Student: The target is a DinB superfamily protein from Ferrimicrobium.

Target sequence: MGAEALSQLFVEAFARFNAAVAEVNADSSTAPDPETGEQWDLAHLLGHVSEMLEYWLVEVLRVLAHGPDEPFGRLKRSPERLIRIDQSSRLTVPELRQEIDLRAAASIDLCRILTPAQLNKRGDHPKRGSMTVEAIITEFGIEHLKEHAAQLQSLR

Starting minibinder: SDEDLRMLRRMEKNITELAIKMIIAVLKFANKDDDGENEEVANELLSGVFEIVENLMKRFEELKKKVEEKEQ

This is the structural model for those sequences.
């Protein structure tokens, strides 16, 4: 997949996400997780999206800067992620949307400028193994946005 | 205080976003050069910028922990 096609997929995913946010009931929350009982209000969900965009964008840039098979995704998964989501959710909904807009724009700009060689550079994920930059962007950027857009639409 | 933590997060995020823009600009510089002459310089700049960002992120995590501990 070329850089332009990848960036277009990101644009479409982000447009879908924004449309879902604009129509969501600000007072709605996720259904309780059947296993944990966890419920997120809109600010926590947006905080998670904002945190994930920053995290994986920085990890993609780490892989690009340091050459082949660079370890990425080394941030601790459980308590530190939850703490960061909680901290981000203390921002207002407009502030979170502005953050997400800026980070998505940066991700799209990155996609547009990547060469085939850069897209094929590989990082080593501790659980998923070797992933190309293209796969990292697709899974942790594009598909993650689409997943949460669908989640927001179910809260309408 | 919650206000202090919120301020620290905003500062951290603003610096990180600026660094990402700088890295993207360096990649654009590298990608203009068909002969690859810019690529080695760009890689050195990318490494330097990334190390600075990583150190700042660690510093912000330490400061956030100290602020949280003082509230106890």
């Amino acid at each position: 997949m070329g850089a332009e096609a990848l960036s277009q997929l990101f644009v479409e995913a982000f447009a879908r996400f924004n449309a879902a946010v604009a129509e969501v009931n600000a007072d709605s929350s996720t259904a309780p997780d059947p296993e944990t009982g966890e419920q997120w209000d809109l600010a926590h969900l947006l905080g998670h999206v904002s945190e994930m965009l920053e995290y994986w964008l920085v990890e993609v840039l780490r892989v690009l800067a340091h050459g082949p098979d660079e370890p990425f995704g080394r941030l601790k998964r459980s308590p530190e992620r939850l703490i960061r989501i909680d901290q981000s959710s203390r921002l207002t909904v407009p502030e979170l949307r502005q953050e997400i807009d800026l980070r998505a724009a940066a991700s799209i700009d990155l996609c547009r400028i990547l060469t085939p060689a850069q897209l094929n550079k590989r990082g080593d994920h501790p659980k998923r193994g070797s992933m190309t930059v293209e796969a990292i962007i697709t899974e942790f950027g594009i598909e993650h946005l689409k997943e949460h857009a669908a989640q927001l639409q179910s809260l309408r | 205080s919650d206000e202090d933590l919120r301020m620290l997060r905003r500062m951290e995020k603003n610096i990180t976003e600026l660094a990402i823009k700088m890295i993207i600009a360096v990649l654009k510089f590298a990608n203009k050069d068909d002969d690859g002459e810019n690529e080695e310089v760009a890689n050195e700049l990318l490494s330097g910028v990334f190390e600075i960002v990583e150190n700042l992120m660690k510093r912000f995590e330490e400061l956030k922990k100290k602020v949280e501990e003082k509230e106890q």

Tutor: All structures and outcomes here are computed predictions, with no experimental check.

Student: If R6N and E17Q go into the binder, is the predicted complex more or less stable?

Tutor: About equally stable, so the starting sequence remains the working design. Binder Arg6 only grazes target Arg90, and Asn6 has no lasting partner. Binder Glu17 rests against target Leu102, whereas Gln17 just brushes Leu102 and Arg103. Binder Arg9 also loses its hydrogen bond to the target's Gln87 backbone.

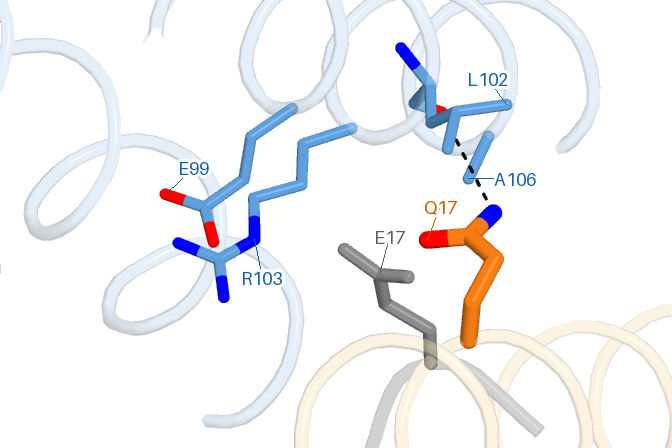
E17Q near target Leu102 and Arg103, with the old side chain gray, the new one orange and target residues blue. These views use one predicted model apiece and draw its polar contacts as dashes; the text counts only contacts that most of the models share.

Student: If K28L and S47T are the only differences from the working design, does predicted binding stay the same?

Tutor: No, it decreases, and both are dropped. Binder Lys28 lies against target Ile113, while Ser47 skims target Ala65 and His66. The variant cannot be placed reliably, so there are no new contacts to explain the loss.

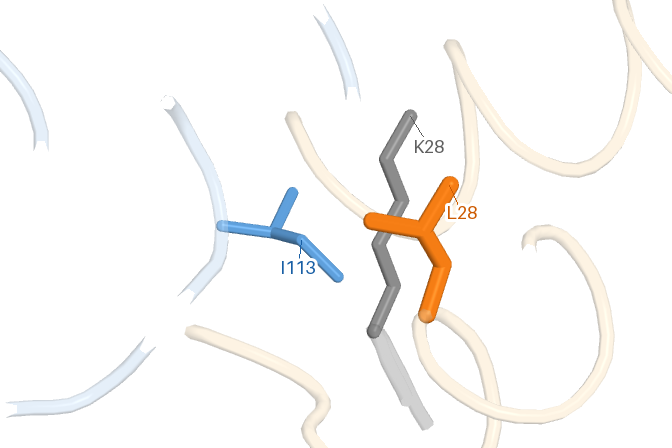
K28L beside target Ile113.

Student: True or false: K13E, S47L and F50Y are predicted to favor binding.

Tutor: False; predicted binding is essentially unaffected, and none is kept. Binder Lys13 touches target Glu99; Glu13 gains a salt bridge to target Arg103 but sits near Glu99's like charge. Binder Leu47 meets target Ala65 and His66 more fully than serine does. Binder Tyr50 keeps phenylalanine's contacts with target Arg62 and His66, adding Val58, Leu61 and a hydrogen bond to Arg62. Gains and costs may cancel.

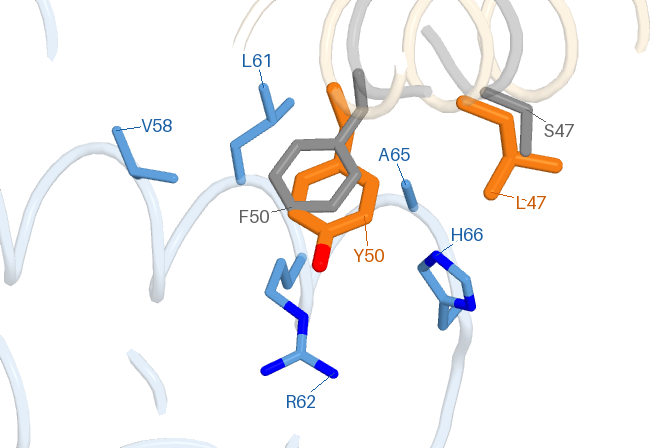
F50Y and S47L among target Val58, Leu61, Arg62, Ala65 and His66.

Student: Claim: the N31L variant is a better predicted binder than the working design. Agree or disagree?

Tutor: Disagree; it is expected to bind worse, so Asn31 stays. This binder residue, on the first helix, touches target Thr115 and hydrogen-bonds to Gln118 and the Ile113 backbone. Leucine's side chain cannot make those bonds, which probably explains the loss, though the variant's placement is uncertain.

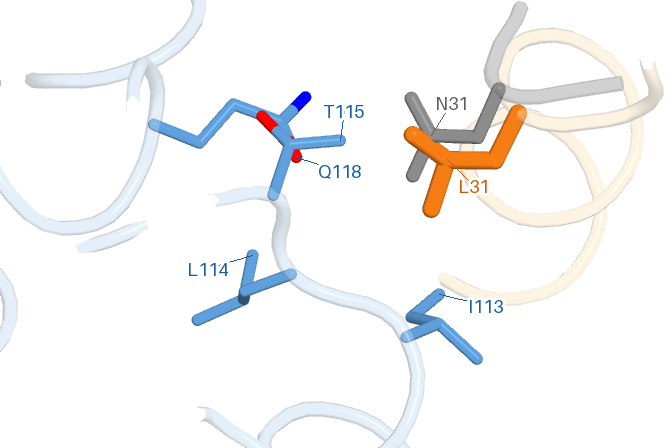
N31L near target Ile113, Thr115 and Gln118.

Student: With E54D and E68K, is the modelled complex more or less stable?

Tutor: About equally stable, and neither is adopted. On the binder's second helix, the shorter Asp54 preserves glutamate's salt bridge to target Arg62. Binder Lys68 gives up Glu68's hydrogen bond to target Gln87, suggesting that bond matters little.

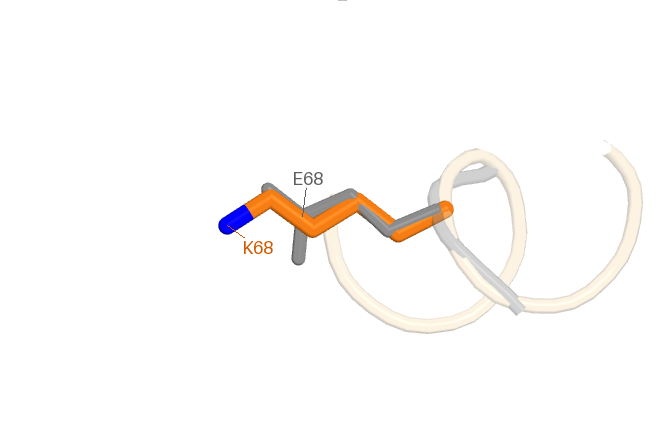
E68K, with the old binder laid onto the new pose and no target residue close enough to draw.

Student: If only R10L and L46M change, does expected binding remain the same?

Tutor: No, it increases, and both enter the working design. Binder Arg10 touches target Leu91 and pairs with Glu95, while Leu10 finds no steady partner. Binder Met46 sits against target Ala65, as leucine does. The salt bridge from binder Glu61 to target Arg84 also disappears, so the contacts do not explain this gain.

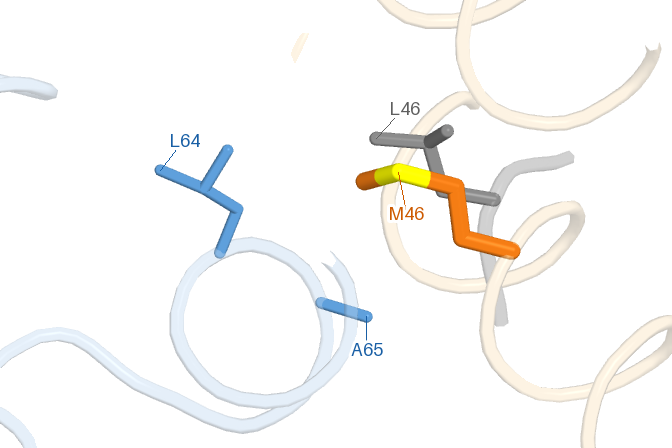
L46M beside target Leu64 and Ala65.

Student: True or false: I24D and E39T favor binding in the prediction.

Tutor: False; they are predicted to disfavor it strongly and are discarded. Binder Ile24 nestles against target Ala106 and Leu110, while binder Glu39 has no regular contact. No reliable pose emerges for the variant. Burying aspartate's charge against nonpolar side chains is a likely cost, although that mutation is not tested alone.

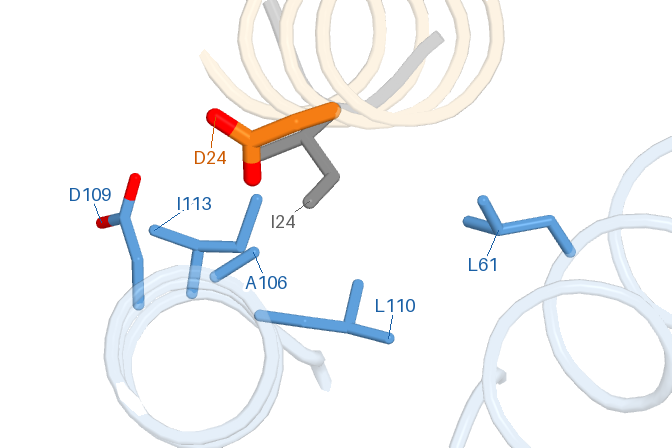
I24D near target Ala106, Asp109 and Leu110, with the variant laid onto the earlier design's pose.

Student: Claim: N43L with S47R makes a better predicted binder. Agree or disagree?

Tutor: Agree, it is predicted to bind far better, and both carry forward. Binder Asn43 and Ser47 only skim the end of a target helix. Leu43 now presses on target Ala65, while Arg47 lies against target Ala65 and His66 and hydrogen-bonds to the Ala65 backbone. Helix ends often expose carbonyls that suit arginine, but either mutation could contribute.

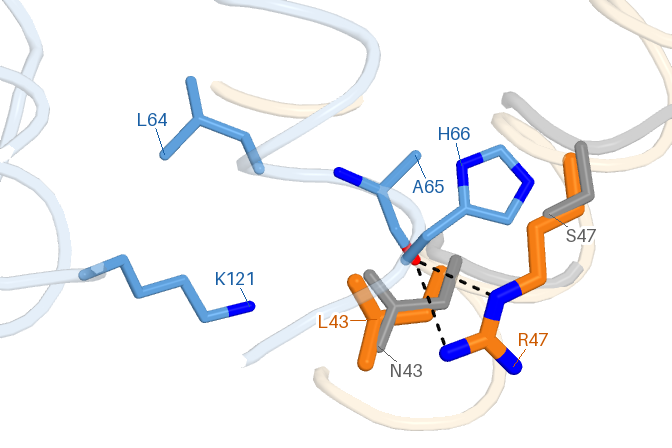
S47R and N43L near target Leu64, Ala65, His66 and Lys121.

Student: Do R9T, E17L and I23Q make the computed complex more or less stable?

Tutor: More stable, so all three join the working design. Binder Arg9 sits near the like charge of target Arg90; Thr9 instead touches target Gln87. Binder Leu17 reaches target Leu102, where Glu17 now lacks steady contact, and Gln23 keeps isoleucine's contact with target Leu61. Binder Asp2 and Arg6 gain salt bridges to target Arg90 and Glu95, respectively. Less repulsion and more nonpolar contact plausibly both help.

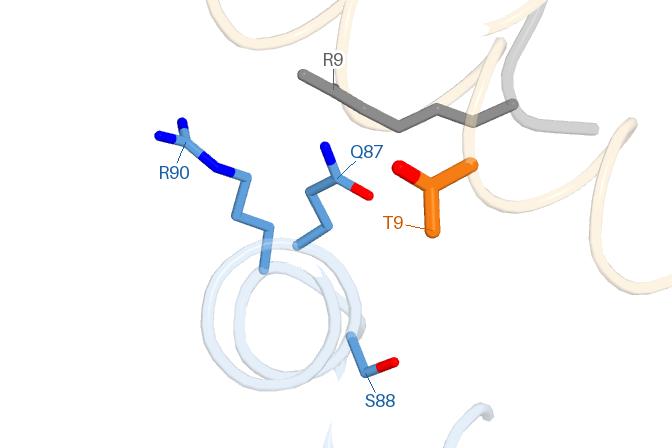
R9T beside target Gln87, Ser88 and Arg90.

Student: With K64E as the only difference, does predicted binding stay the same?

Tutor: Yes, roughly, so binder Lys64 stays. Both side chains hydrogen-bond to target Gln87. Glu64 adds a salt bridge to target Arg90, but binder Asp2 loses its own, perhaps an even trade.

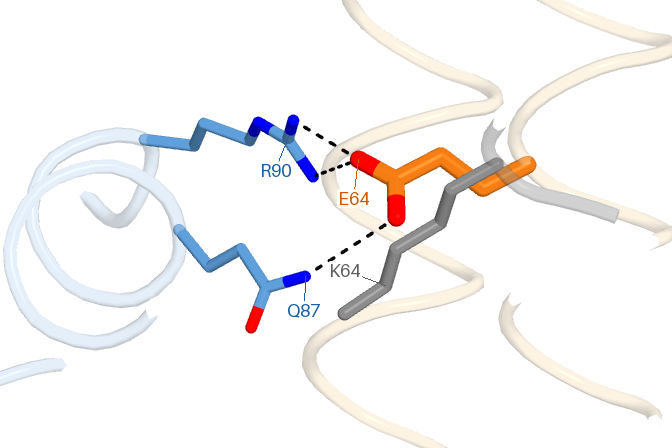
K64E near target Gln87 and Arg90.

Student: True or false: N31L, L43E and F50Y are expected to favor binding.

Tutor: False; they are expected to disfavor it, and none is retained. Binder Leu31 touches target Ile113 but lacks asparagine's hydrogen bonds. Binder Tyr50 keeps target Arg62 but loses phenylalanine's contacts with Leu61 and Ala65. Binder Glu43 still meets target Ala65 and adds a salt bridge to Lys121. N31L is a reasonable suspect, since it also hurts alone.

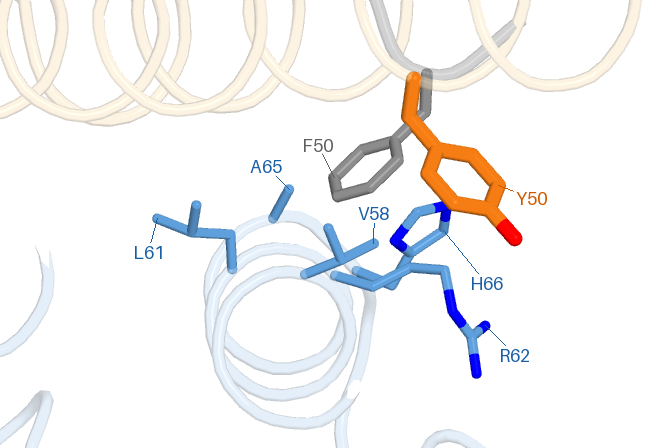
F50Y among target Leu61, Arg62, Ala65 and His66.

Student: Claim: the M46Y and K64Y variant binds better in the prediction. Agree or disagree?

Tutor: Disagree; predicted binding is far worse, and both are dropped. Binder Tyr46 adds target Leu61 to methionine's Ala65 contact, and Tyr64 hydrogen-bonds to target Arg90 instead of Gln87. However, binder Leu43 and Arg47 no longer rest on target Ala65, and binder Glu54 loses its bridge to target Arg62. The bulky rings may unsettle the second helix.

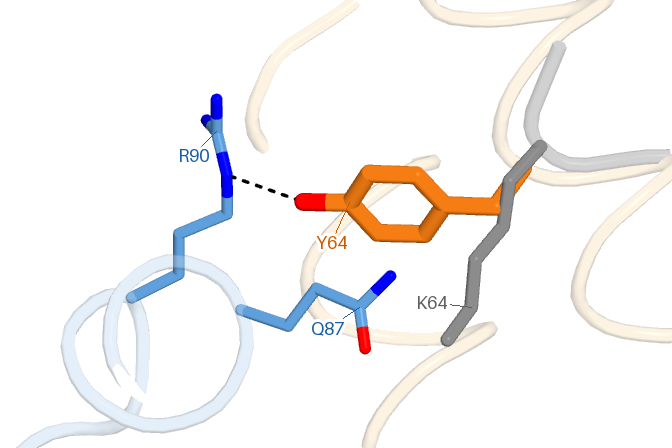
K64Y beside target Gln87 and Arg90.

Student: If I20A goes in, is the predicted complex more or less stable?

Tutor: More stable, and it enters the working design. Binder Ile20 touches target Leu57, Val58 and Leu61, while Ala20 reaches only Leu57. Yet binder Lys13 gains a salt bridge to target Glu54, binder Leu17 reaches target Arg103, and binder Phe50 reaches target His66. A smaller side chain midway along the first helix may let its neighbors settle better.

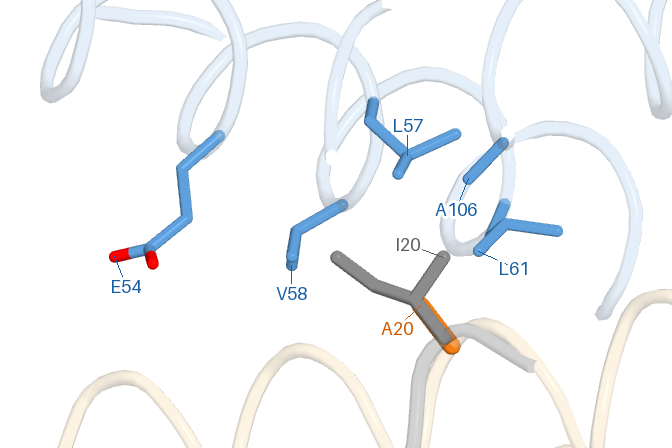
I20A facing target Leu57, Val58 and Leu61.

Student: If D2N and K28L are the only changes, does modelled binding remain the same?

Tutor: No, it decreases, so neither is kept. Binder Asp2's salt bridge to target Arg90 becomes a hydrogen bond from Asn2, and binder Leu28 touches target Ile113 as lysine does. The lost charge pair may matter, but K28L also appears in an earlier losing variant, so the cause stays open.

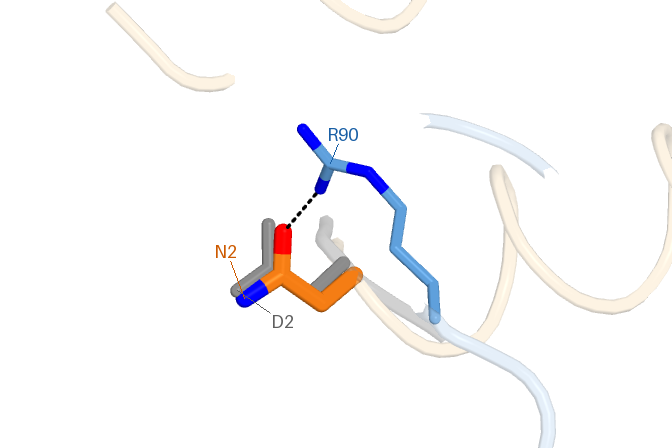
D2N beside target Arg90.

Student: True or false: E12R and A20I favor predicted binding.

Tutor: False; they disfavor it, and the working design stands. Binder Glu12 grazes target Gln87; Arg12 hydrogen-bonds to it and pairs with target Glu54, but approaches positively charged target Arg84. Restoring binder Ile20 recovers target Val58 and Leu61, while binder Leu17 and Phe50 lose their recently gained contacts. That fits a preference for a small residue at 20.

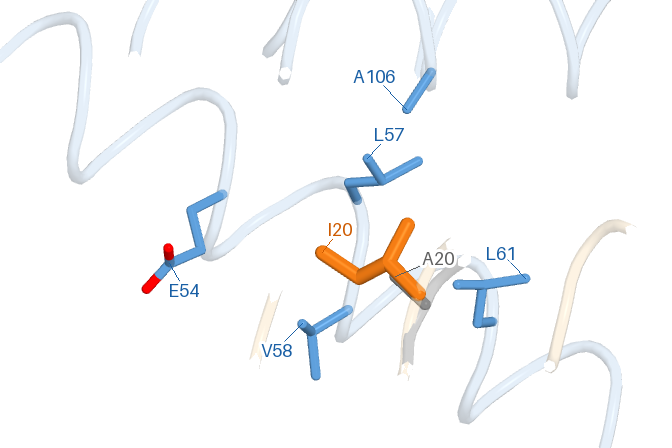
A20I facing target Leu57, Val58 and Leu61.

Student: Claim: E12L, L17Q and E54W give a better predicted binder. Agree or disagree?

Tutor: Disagree; it is computed to bind far worse, and all three are discarded. Binder Leu12 merely brushes target Ile85 instead of Gln87. Binder Gln17 keeps target Leu102 and bonds to its backbone, but loses Arg103. Binder Trp54 touches target Ser78 in place of the Arg62 salt bridge, and binder Lys13 switches from target Glu54 to Glu99. The interface seems to shift, with no single cause isolated.

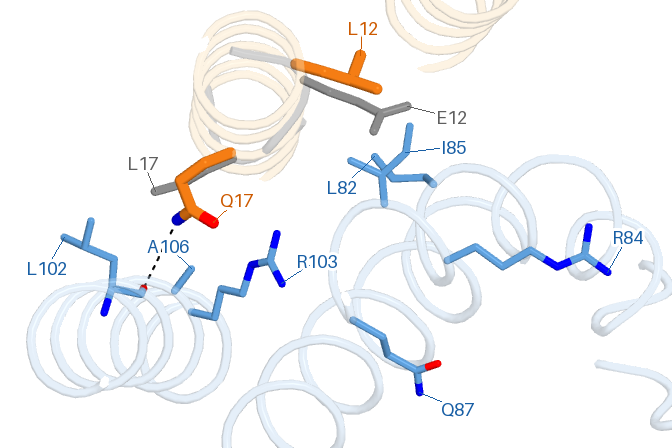
L17Q and E12L near target Ile85, Gln87, Leu102 and Arg103.

Student: Which design is best overall?

Tutor: The working design carrying R9T, R10L, E17L, I20A, I23Q, N43L, L46M and S47R. It is predicted to bind far better than the start, with a confidently modelled interface.

Final sequence: SDEDLRMLTLMEKNITLLAAKMQIAVLKFANKDDDGENEEVALELMRGVFEIVENLMKRFEELKKKVEEKEQ

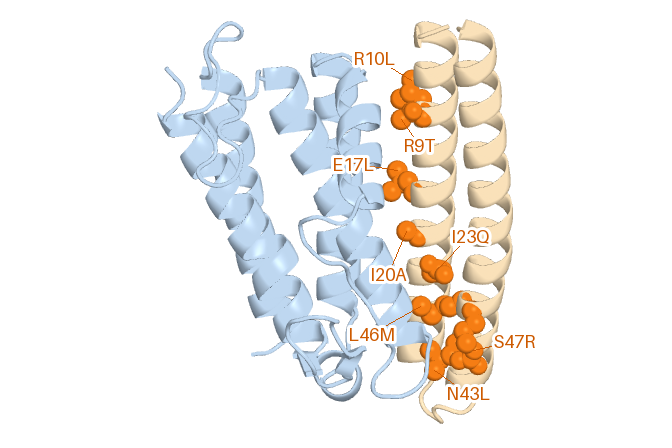
The final complex, with the target pale blue, the binder pale orange and side chains that differ from the start as orange spheres.

Student: What does this target want from a binder?

Tutor: Along the binder's first helix, the predictions favor nonpolar side chains of the appropriate size: Leu17 against target Leu102, a small Ala20 against target Leu57, and Ile24 against target Ala106 and Leu110. Polar contacts flank them. Binder Asp2, Arg6 and Lys13 pair with target Arg90, Glu95 and Glu54, respectively, while binder Asn31 bonds to target Gln118 and the Ile113 backbone.

On the second helix, they favor Met46, Arg47 and Phe50 around target Ala65 and His66, with an acidic residue at 54 facing target Arg62. They argue against leucine at binder position 31 and isoleucine at 20. Less certainly, because these mutations come in groups, they also discourage aspartate at 24, leucine at 28, arginine at 9, tryptophan at 54, and tyrosines at both 46 and 64.